# Editing an antibody Fv against a Corynebacterium metallo-endopeptidase

The target, an ImmA/IrrE family metallo-endopeptidase from Corynebacterium sp. 13CS0277: MGVRVAYNPQLPYKGLWVAERSMIVLRPHLHPVVERCTLAHELGHAACGHVSTPPAWLHARQEREADQYAARLLIPPDAYAAAEFDHGPHPGGIAKELGVTTHLVEVWRTLNRKDHP

The starting Fv: VH: DVQLQESGPSLVKPSQTLSLTCSVTGDSISYGNWSWIRKFPGNRLEYMGFVKSEGNVYYNPSLKSRISITRDTSKNQYYLDLNSVTTEDTATYYCANGSLEYWGQGTLVTVSA VL: DIVLTQSPATLSVTPGNSVSLSCRASQSVKSLLHWYQQKSHESPRLLIKYASTLESGIPSRFSGSGSGTDFTLSINSVETEDFGMYFCQQKSSIFRTFGGGTKLEIK

The predicted pose of the binder on its target:
């Protein structure tokens, strides 16, 4: 993909997509699950061609698209079904098994709600 | 910090019932699935069955007529009963959670006259 | 009734060398395959979940690959603590099954 990853301890966010430099910046020392999900989210910005400083009306759409990308990347439908079978409908247990945040489980559910009555 | 601990007899006579208890700490057995697995002397692992959060049980078809898994949610324990044992049931028995991420230490049960 | 066939049954390796262990399923399990390590007198330890996701706390020298019916566990630069049994396990059906295991031993 040609995307570089750098770490900055002064970053006020967990991650940042810098479109002008094709670079993802992460805060160091994140919990491994949080880092994995943050990286996938920033890759979503890269894959969707998002701008670094969007106007407010575009920001929410870009964040939602990046979250959707991360959820699709990290949560295969068959893995979700297997985890849900073991843990029931509780997003915490499913998230732990899948190695993702509960936020991404919830994003995944919203994307797939017609497949989960 | 989910911890599982098997307990029960280490020796059972043929034709008797093998009965084991799994005591769980760090999680409630009212949520998720809870499993029994055994390992034979030749290192073959067999998934025996599990109990679901709502109390339904699922058994390996090879054991269906002999196996029973029950639970007591007030004690946070679940149980294995294996009827009519033979020497071929000699194995190390493990309890584990549904995702098989947390396992007990295992208990060797020998079936011998 | 999903059969998992592991090969080789025994693999002898000198520490520092790399190895690959194979698991083949009798029908597609998609990516719903886990890898476990079991050392003597210990309980199985989850290494890899969903074919390629490294479990927390597992050294990065372990990796997994494959989907469908063919899966590989790789260990780069084997260390002495890595010797023991390795099992694959499928989660595609509610009746989980395990492979017959590969014994990794010192050459």

The site is mostly helical, mixing acidic D78, D86 and E97 with basic K96 and nonpolar A79, A82, F85 and L98. Binder residues are marked VH or VL and numbered sequentially along each chain; unmarked residues are the target's.

Structures and outcomes are computed rather than measured, so every verdict on binding is a prediction. Each step edits the reference, the best design so far.

## Step 1

Problem: VH G32 grazes D86 and H87, VL K30 salt-bridges D78, and VL Y50 covers A79, E97 and L98, hydrogen-bonding to E97. What does VH G32K with VL K30N/Y50I do?

Solution: Predicted binding is weaker, and no reliable pose emerges. Isoleucine lacks tyrosine's ring and hydroxyl, one possible cause.

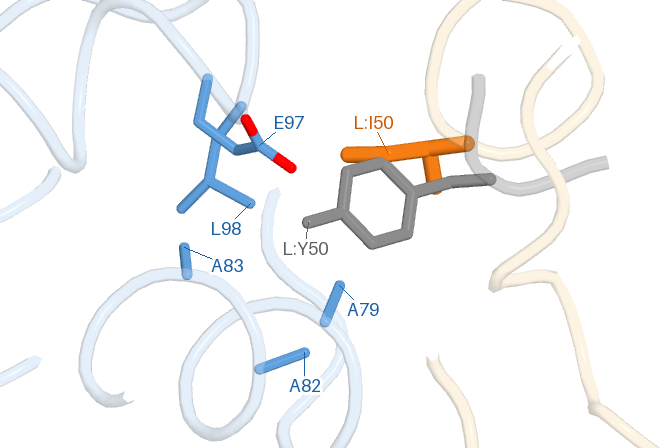
VL Y50I near A79, E97 and L98, with the old side chain gray, the new orange and target residues blue. The close-ups each come from a single predicted structure, whose polar contacts are dashed; a bond that most other predictions lack is treated as absent in the text.

## Step 2

Problem: VL T53 brushes R36 and VL I94 touches F85, while VH Y58 and VL S93 lack steady contacts. How does VH Y58E with VL T53M/S93P/I94K fare?

Solution: Computed binding goes up, making this the reference. VL M53 meets L98, and VL R96 gains F85 as VL K94 leaves it; VL K91 loses A82. Methionine's nonpolar reach plausibly helps, though no edit is isolated.

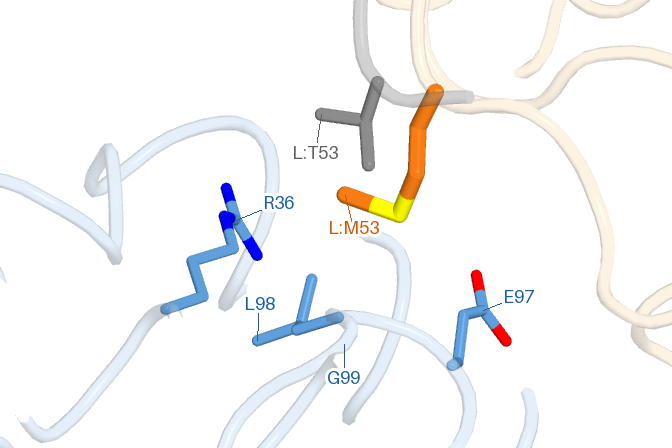
VL T53M near R36, E97 and L98.

## Step 3

Problem: VH Y31 touches H90, VL L32 rests against D78 and A79, and VL Y50 bonds to E97. What follows from VH Y31T with VL L32Y/Y50W?

Solution: The modelled interaction gets much weaker, with no dependable pose. Two enlarged side chains may crowd A79.

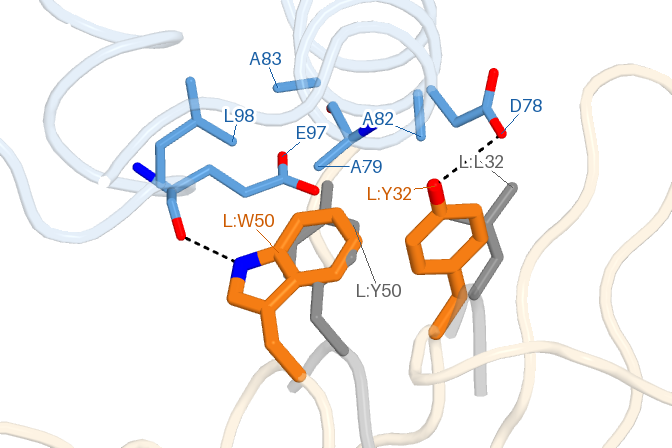
VL L32Y/Y50W near D78, A79 and E97.

## Step 4

Problem: VH G98 skims D86, VL Y50 bonds to E97, and VL R96 touches F85 and salt-bridges D86. What about VH G98Q with VL Y50W/R96Y?

Solution: The calculation strongly disfavors it and cannot place the Fv confidently. Removing both the hydroxyl and the positive charge may leave E97 and D86 less well partnered.

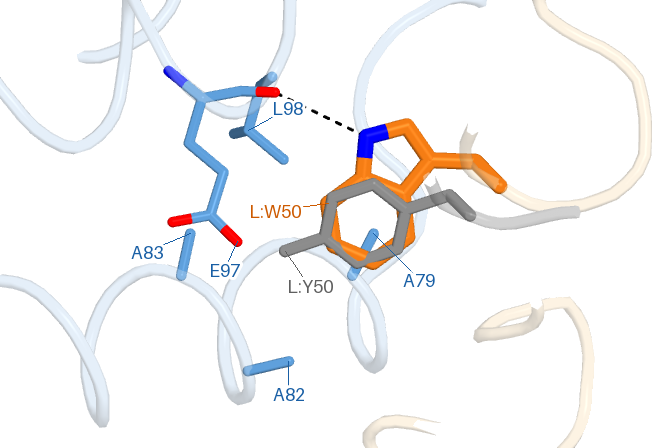
VL Y50W near A79, E97 and L98.

## Step 5

Problem: VH E54 has no steady target contact. What does VH E54D change?

Solution: Predicted binding is about level, so the reference stands. VH D54 also stays clear of the target. VH Y31 loses H90 and VH K52 loses F85, suggesting these contacts matter little.

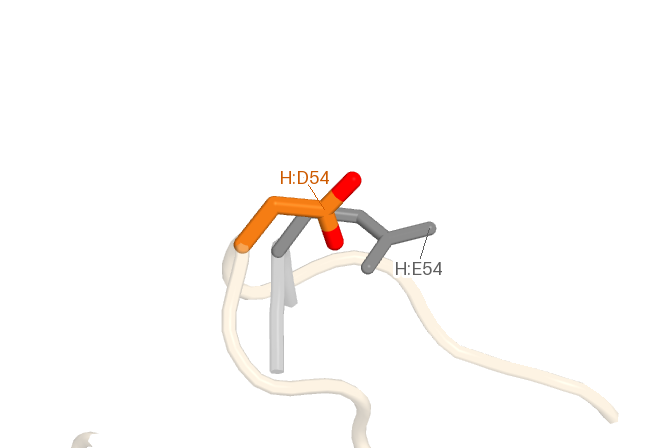
VH E54D, with no target residue close enough to draw.

## Step 6

Problem: VL L32 and VL Y50 flank A79, VL M53 touches L98, and VL R96 pairs with D86. How does VL L32R/Y50K/M53I/R96G fare?

Solution: Computed binding drops sharply, leaving no trustworthy pose. New charges may suit the nonpolar A79 and L98 poorly, and glycine cannot salt-bridge D86.

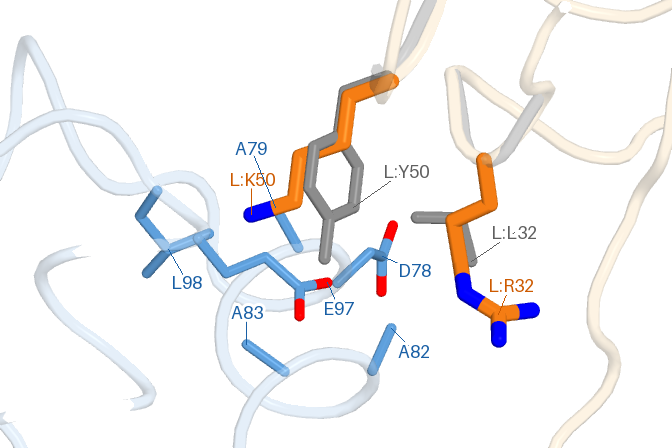
VL L32R/Y50K near D78, A79 and E97, laid onto the earlier design's pose.

## Step 7

Problem: VH G32 grazes D86, H87 and G88, VH Y102 hydrogen-bonds to K96, VL L32 meets D78 and A79, and VL M53 meets L98. What does VH G32S/Y102F with VL L32V/M53Q do?

Solution: The set is predicted to be very damaging, and its pose is uncertain. A missing hydroxyl and reduced nonpolar contact could both contribute.

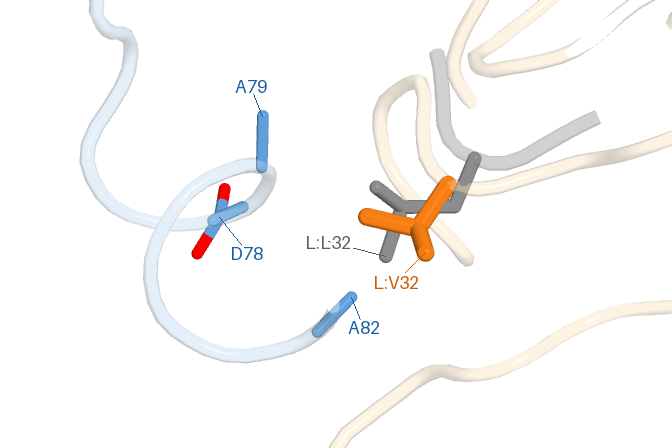
VL L32V near D78, A79 and A82.

## Step 8

Problem: VL K30 lies against D78 and salt-bridges it. What happens with VL K30G?

Solution: The edit is predicted to be tolerated, without displacing the reference. Glycine only brushes D78, VL L32 gains A82, and VH Y31 loses H90. The bridge seems dispensable here, perhaps because water competes for these charges.

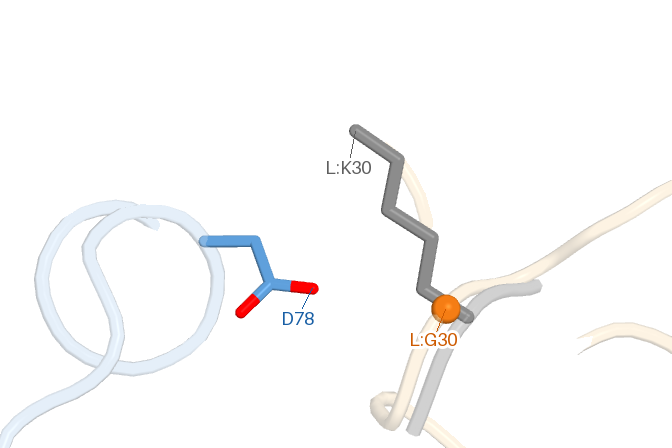
VL K30G beside D78.

## Step 9

Problem: VH F50 touches F85, VH G98 skims D86, VH S99 rests against D86, and VL Y50 spans A79, E97 and L98. What about VH F50L/G98A/S99K with VL Y50S?

Solution: The modelled interaction gets weaker. VH L50 keeps F85, VH A98 meets F85 and D86, and VH K99 meets D86 and H87. However, VL S50 loses steady contact, VH N33 its backbone bond to D86, and VH E101 its bridge to K96. These losses probably outweigh the added packing.

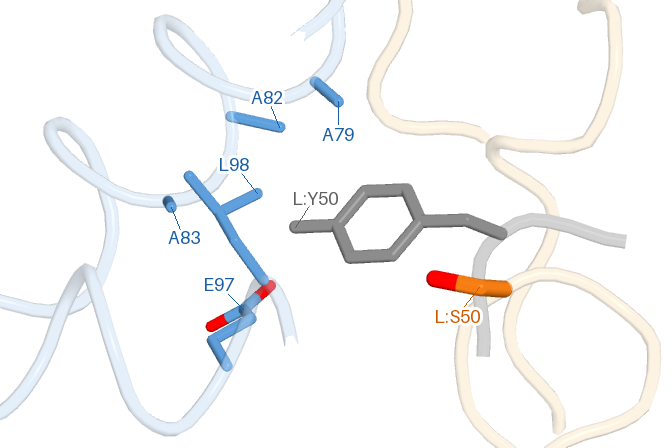
VL Y50S near A79, E97 and L98.

## Step 10

Problem: VH N33 hydrogen-bonds to the backbones of F85 and D86, VH F50 and VH K52 touch F85, and VH S99 touches D86. What does VH N33D/F50L/K52Y/S99N do?

Solution: Predicted binding is far weaker, with no settled pose. Aspartate cannot donate asparagine's side-chain hydrogen bond and may repel D86.

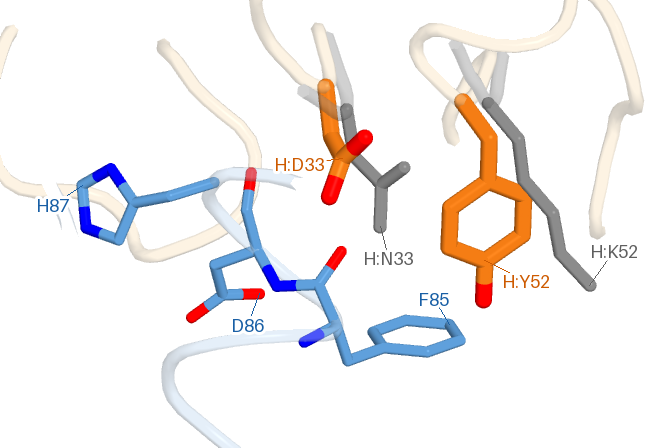
VH N33D/K52Y near F85, D86 and H87, laid onto the earlier design's pose.

## Step 11

Problem: VH G32 lightly contacts D86, H87 and G88. How does VH G32H fare?

Solution: The calculation favors it, and it becomes the reference. The histidine itself makes no steady contact. VH N33 trades its backbone-to-backbone bond with D86 for another bond to that backbone, VH S99 gains H87, and VH E58 replaces VH K52 against F85. The benefit seems indirect, perhaps through loop shape.

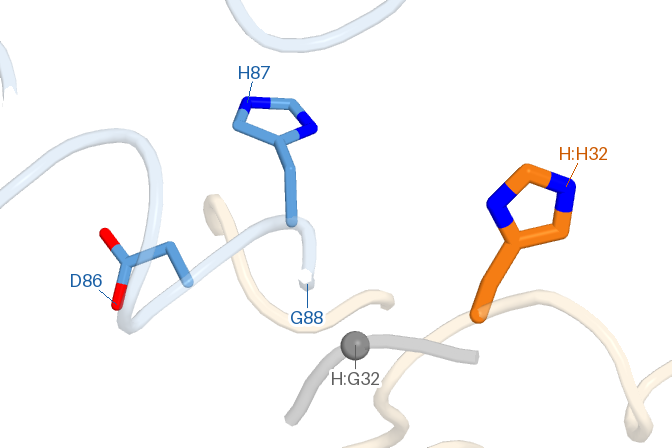
VH G32H near D86, H87 and G88.

## Step 12

Problem: VH E54 and VH V57 lack steady contacts, while VL K30 bridges to D78. What follows from VH E54D/V57T with VL K30G?

Solution: Computed binding goes down. None of the new residues holds the target. Two edits were individually neutral on the previous reference, so VH V57T, the combination or the changed background may be responsible; the contacts cannot say which.

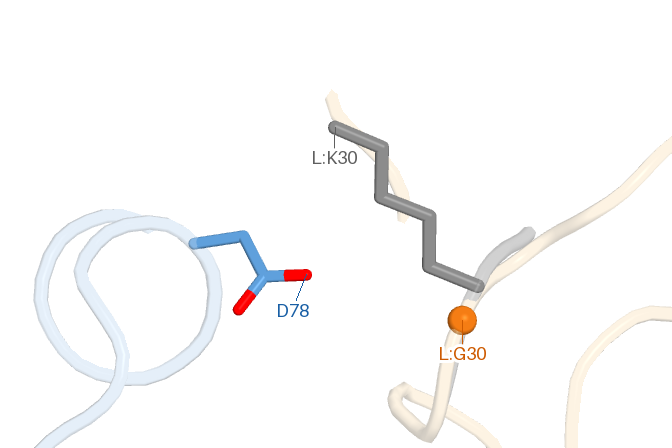
VL K30G beside D78.

## Step 13

Problem: VH G98 skims D86, VH S99 touches H87, VH Y102 brushes K96, and VL K30 pairs with D78. What about VH G98H/S99N/Y102W with VL K30Y?

Solution: The modelled interaction gets much weaker, without a credible pose. Three enlargements in CDR-H3 may overfill the interface.

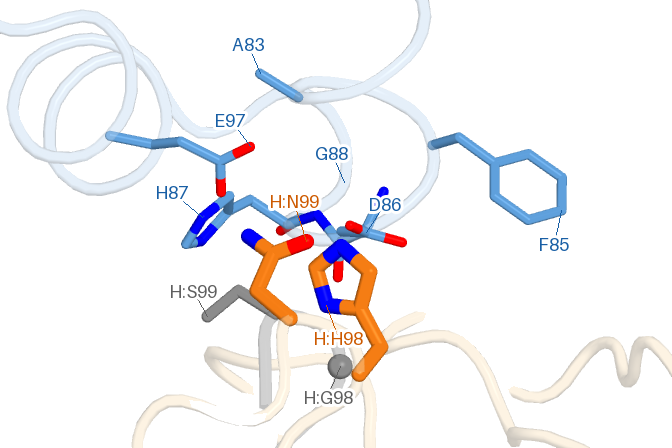
VH G98H/S99N near F85, D86 and H87, laid onto the earlier design's pose.

## Step 14

Problem: VH Y31 hydrogen-bonds to H90 through its backbone. What does VH Y31L do?

Solution: Computed binding hardly moves, and the reference stays. Leucine makes no steady contact, suggesting that H90 contributes little.

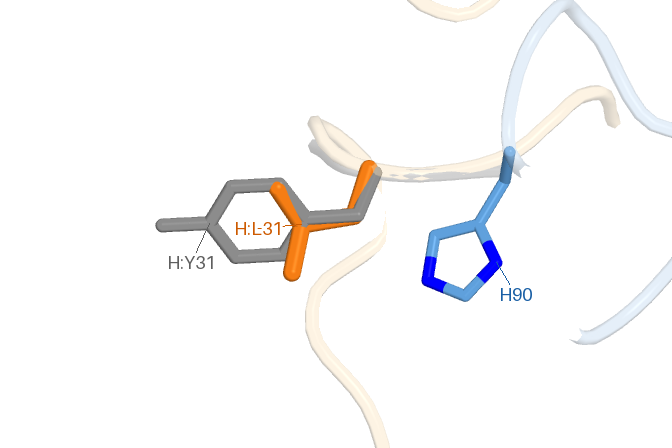
VH Y31L beside H90.

## Step 15

Problem: VH G98 grazes D86, VH S99 touches H87, and VL K91 salt-bridges D86 and E97. How does VH G98S/S99R with VL K91E fare?

Solution: It is heavily disfavored by the calculation, and the pose is unresolved. A glutamate facing two acids is a likely cause, though arginine's bulk could contribute.

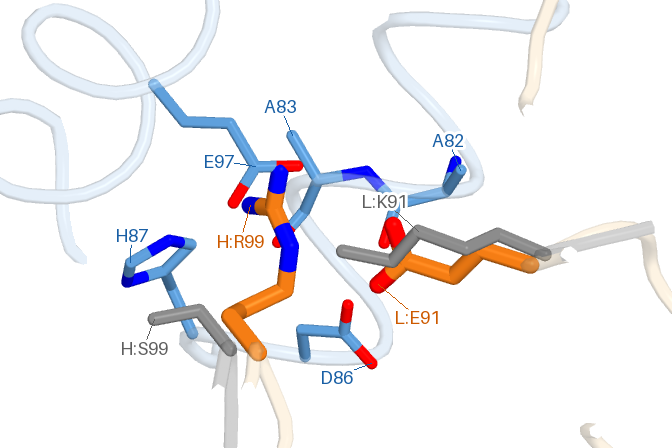
VH S99R and VL K91E near D86, H87 and E97, laid onto the earlier design's pose.

## Step 16

Problem: VH Y31 bonds to H90, VH G98 skims D86, and VL S92 lacks steady contact. What follows from VH Y31L/G98N with VL S92K?

Solution: Predicted binding is stronger, giving a new reference. VH N98 hydrogen-bonds to the F85 backbone and lies against D86, VH L31 grazes H90, and VL K92 makes no steady contact. VL P93 gains A81 and F85, while VL K91 loses its E97 bridge. Since VH Y31L alone was neutral, the asparagine's bond is a plausible contributor, but it is not isolated.

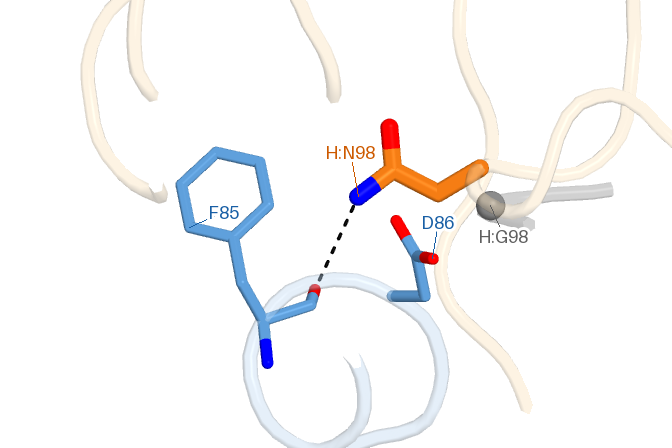
VH G98N beside F85 and D86.

## Step 17

Problem: VH S99 touches D86, VH Y102 brushes K96, and VL K30 and VL K91 bridge to D78 and D86 respectively. What does VH S99Y/Y102E with VL K30N/K91Y do?

Solution: Computed binding falls steeply, with no convincing pose. Two salt bridges become impossible, and two tyrosines may crowd D86.

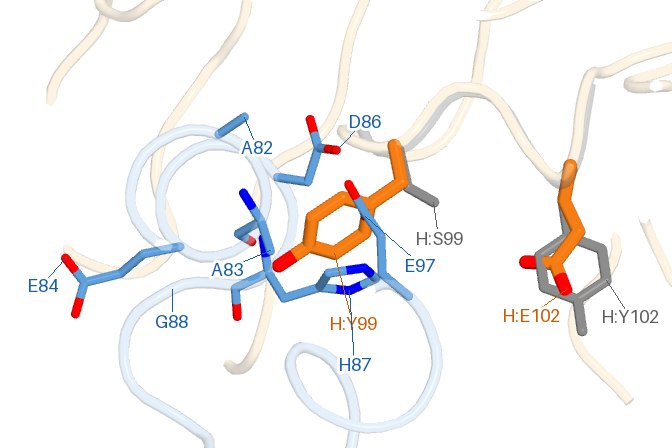
VH S99Y/Y102E near D86, H87 and E97, laid onto the earlier design's pose.

## What this target wants

The best design comes from step 16 and carries VH Y31L/G32H/Y58E/G98N and VL T53M/S92K/S93P/I94K: VH: DVQLQESGPSLVKPSQTLSLTCSVTGDSISLHNWSWIRKFPGNRLEYMGFVKSEGNVEYNPSLKSRISITRDTSKNQYYLDLNSVTTEDTATYYCANNSLEYWGQGTLVTVSA VL: DIVLTQSPATLSVTPGNSVSLSCRASQSVKSLLHWYQQKSHESPRLLIKYASMLESGIPSRFSGSGSGTDFTLSINSVETEDFGMYFCQQKKPKFRTFGGGTKLEIK

Its predicted binding is far stronger than the starting design's, with moderate confidence in the interface.

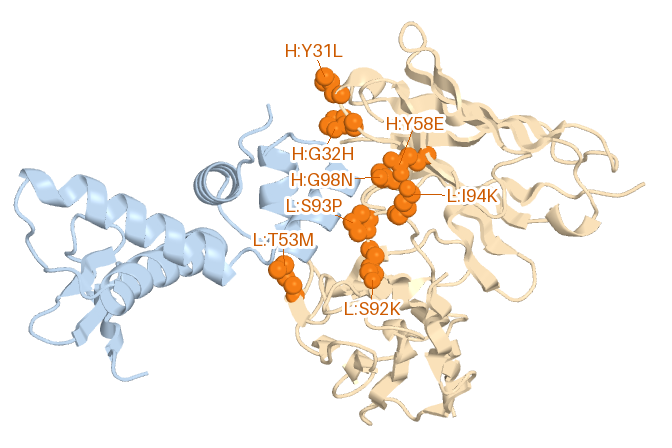
The final complex, with the target pale blue, the binder pale orange and side chains that differ from the start as orange spheres.

The predictions favor surrounding F85 and D86. VL K91 and VL R96 supply positive charges for D86, with small VH S99 alongside. VH N33 and VH N98 offer amides to the F85 backbone, while VH F50, VL P93 and VL R96 lie against that residue. Histidine at VH 32 appears to help indirectly.

Around A79 and L98, they favor nonpolar cover from VL L32, VL M53 and aromatic VL Y50, whose hydroxyl suits E97. VL K49 bonds to the K96 and E97 backbones, and acidic VH E101 pairs with K96. VH 31 and VH 54 look permissive, as does VL 30 when edited alone.

They disfavor designs that replace VL Y50 or VL L32, remove positive charge beside D86, add acids there, or enlarge VH S99. Those edits always came with others, so their individual costs remain inferences.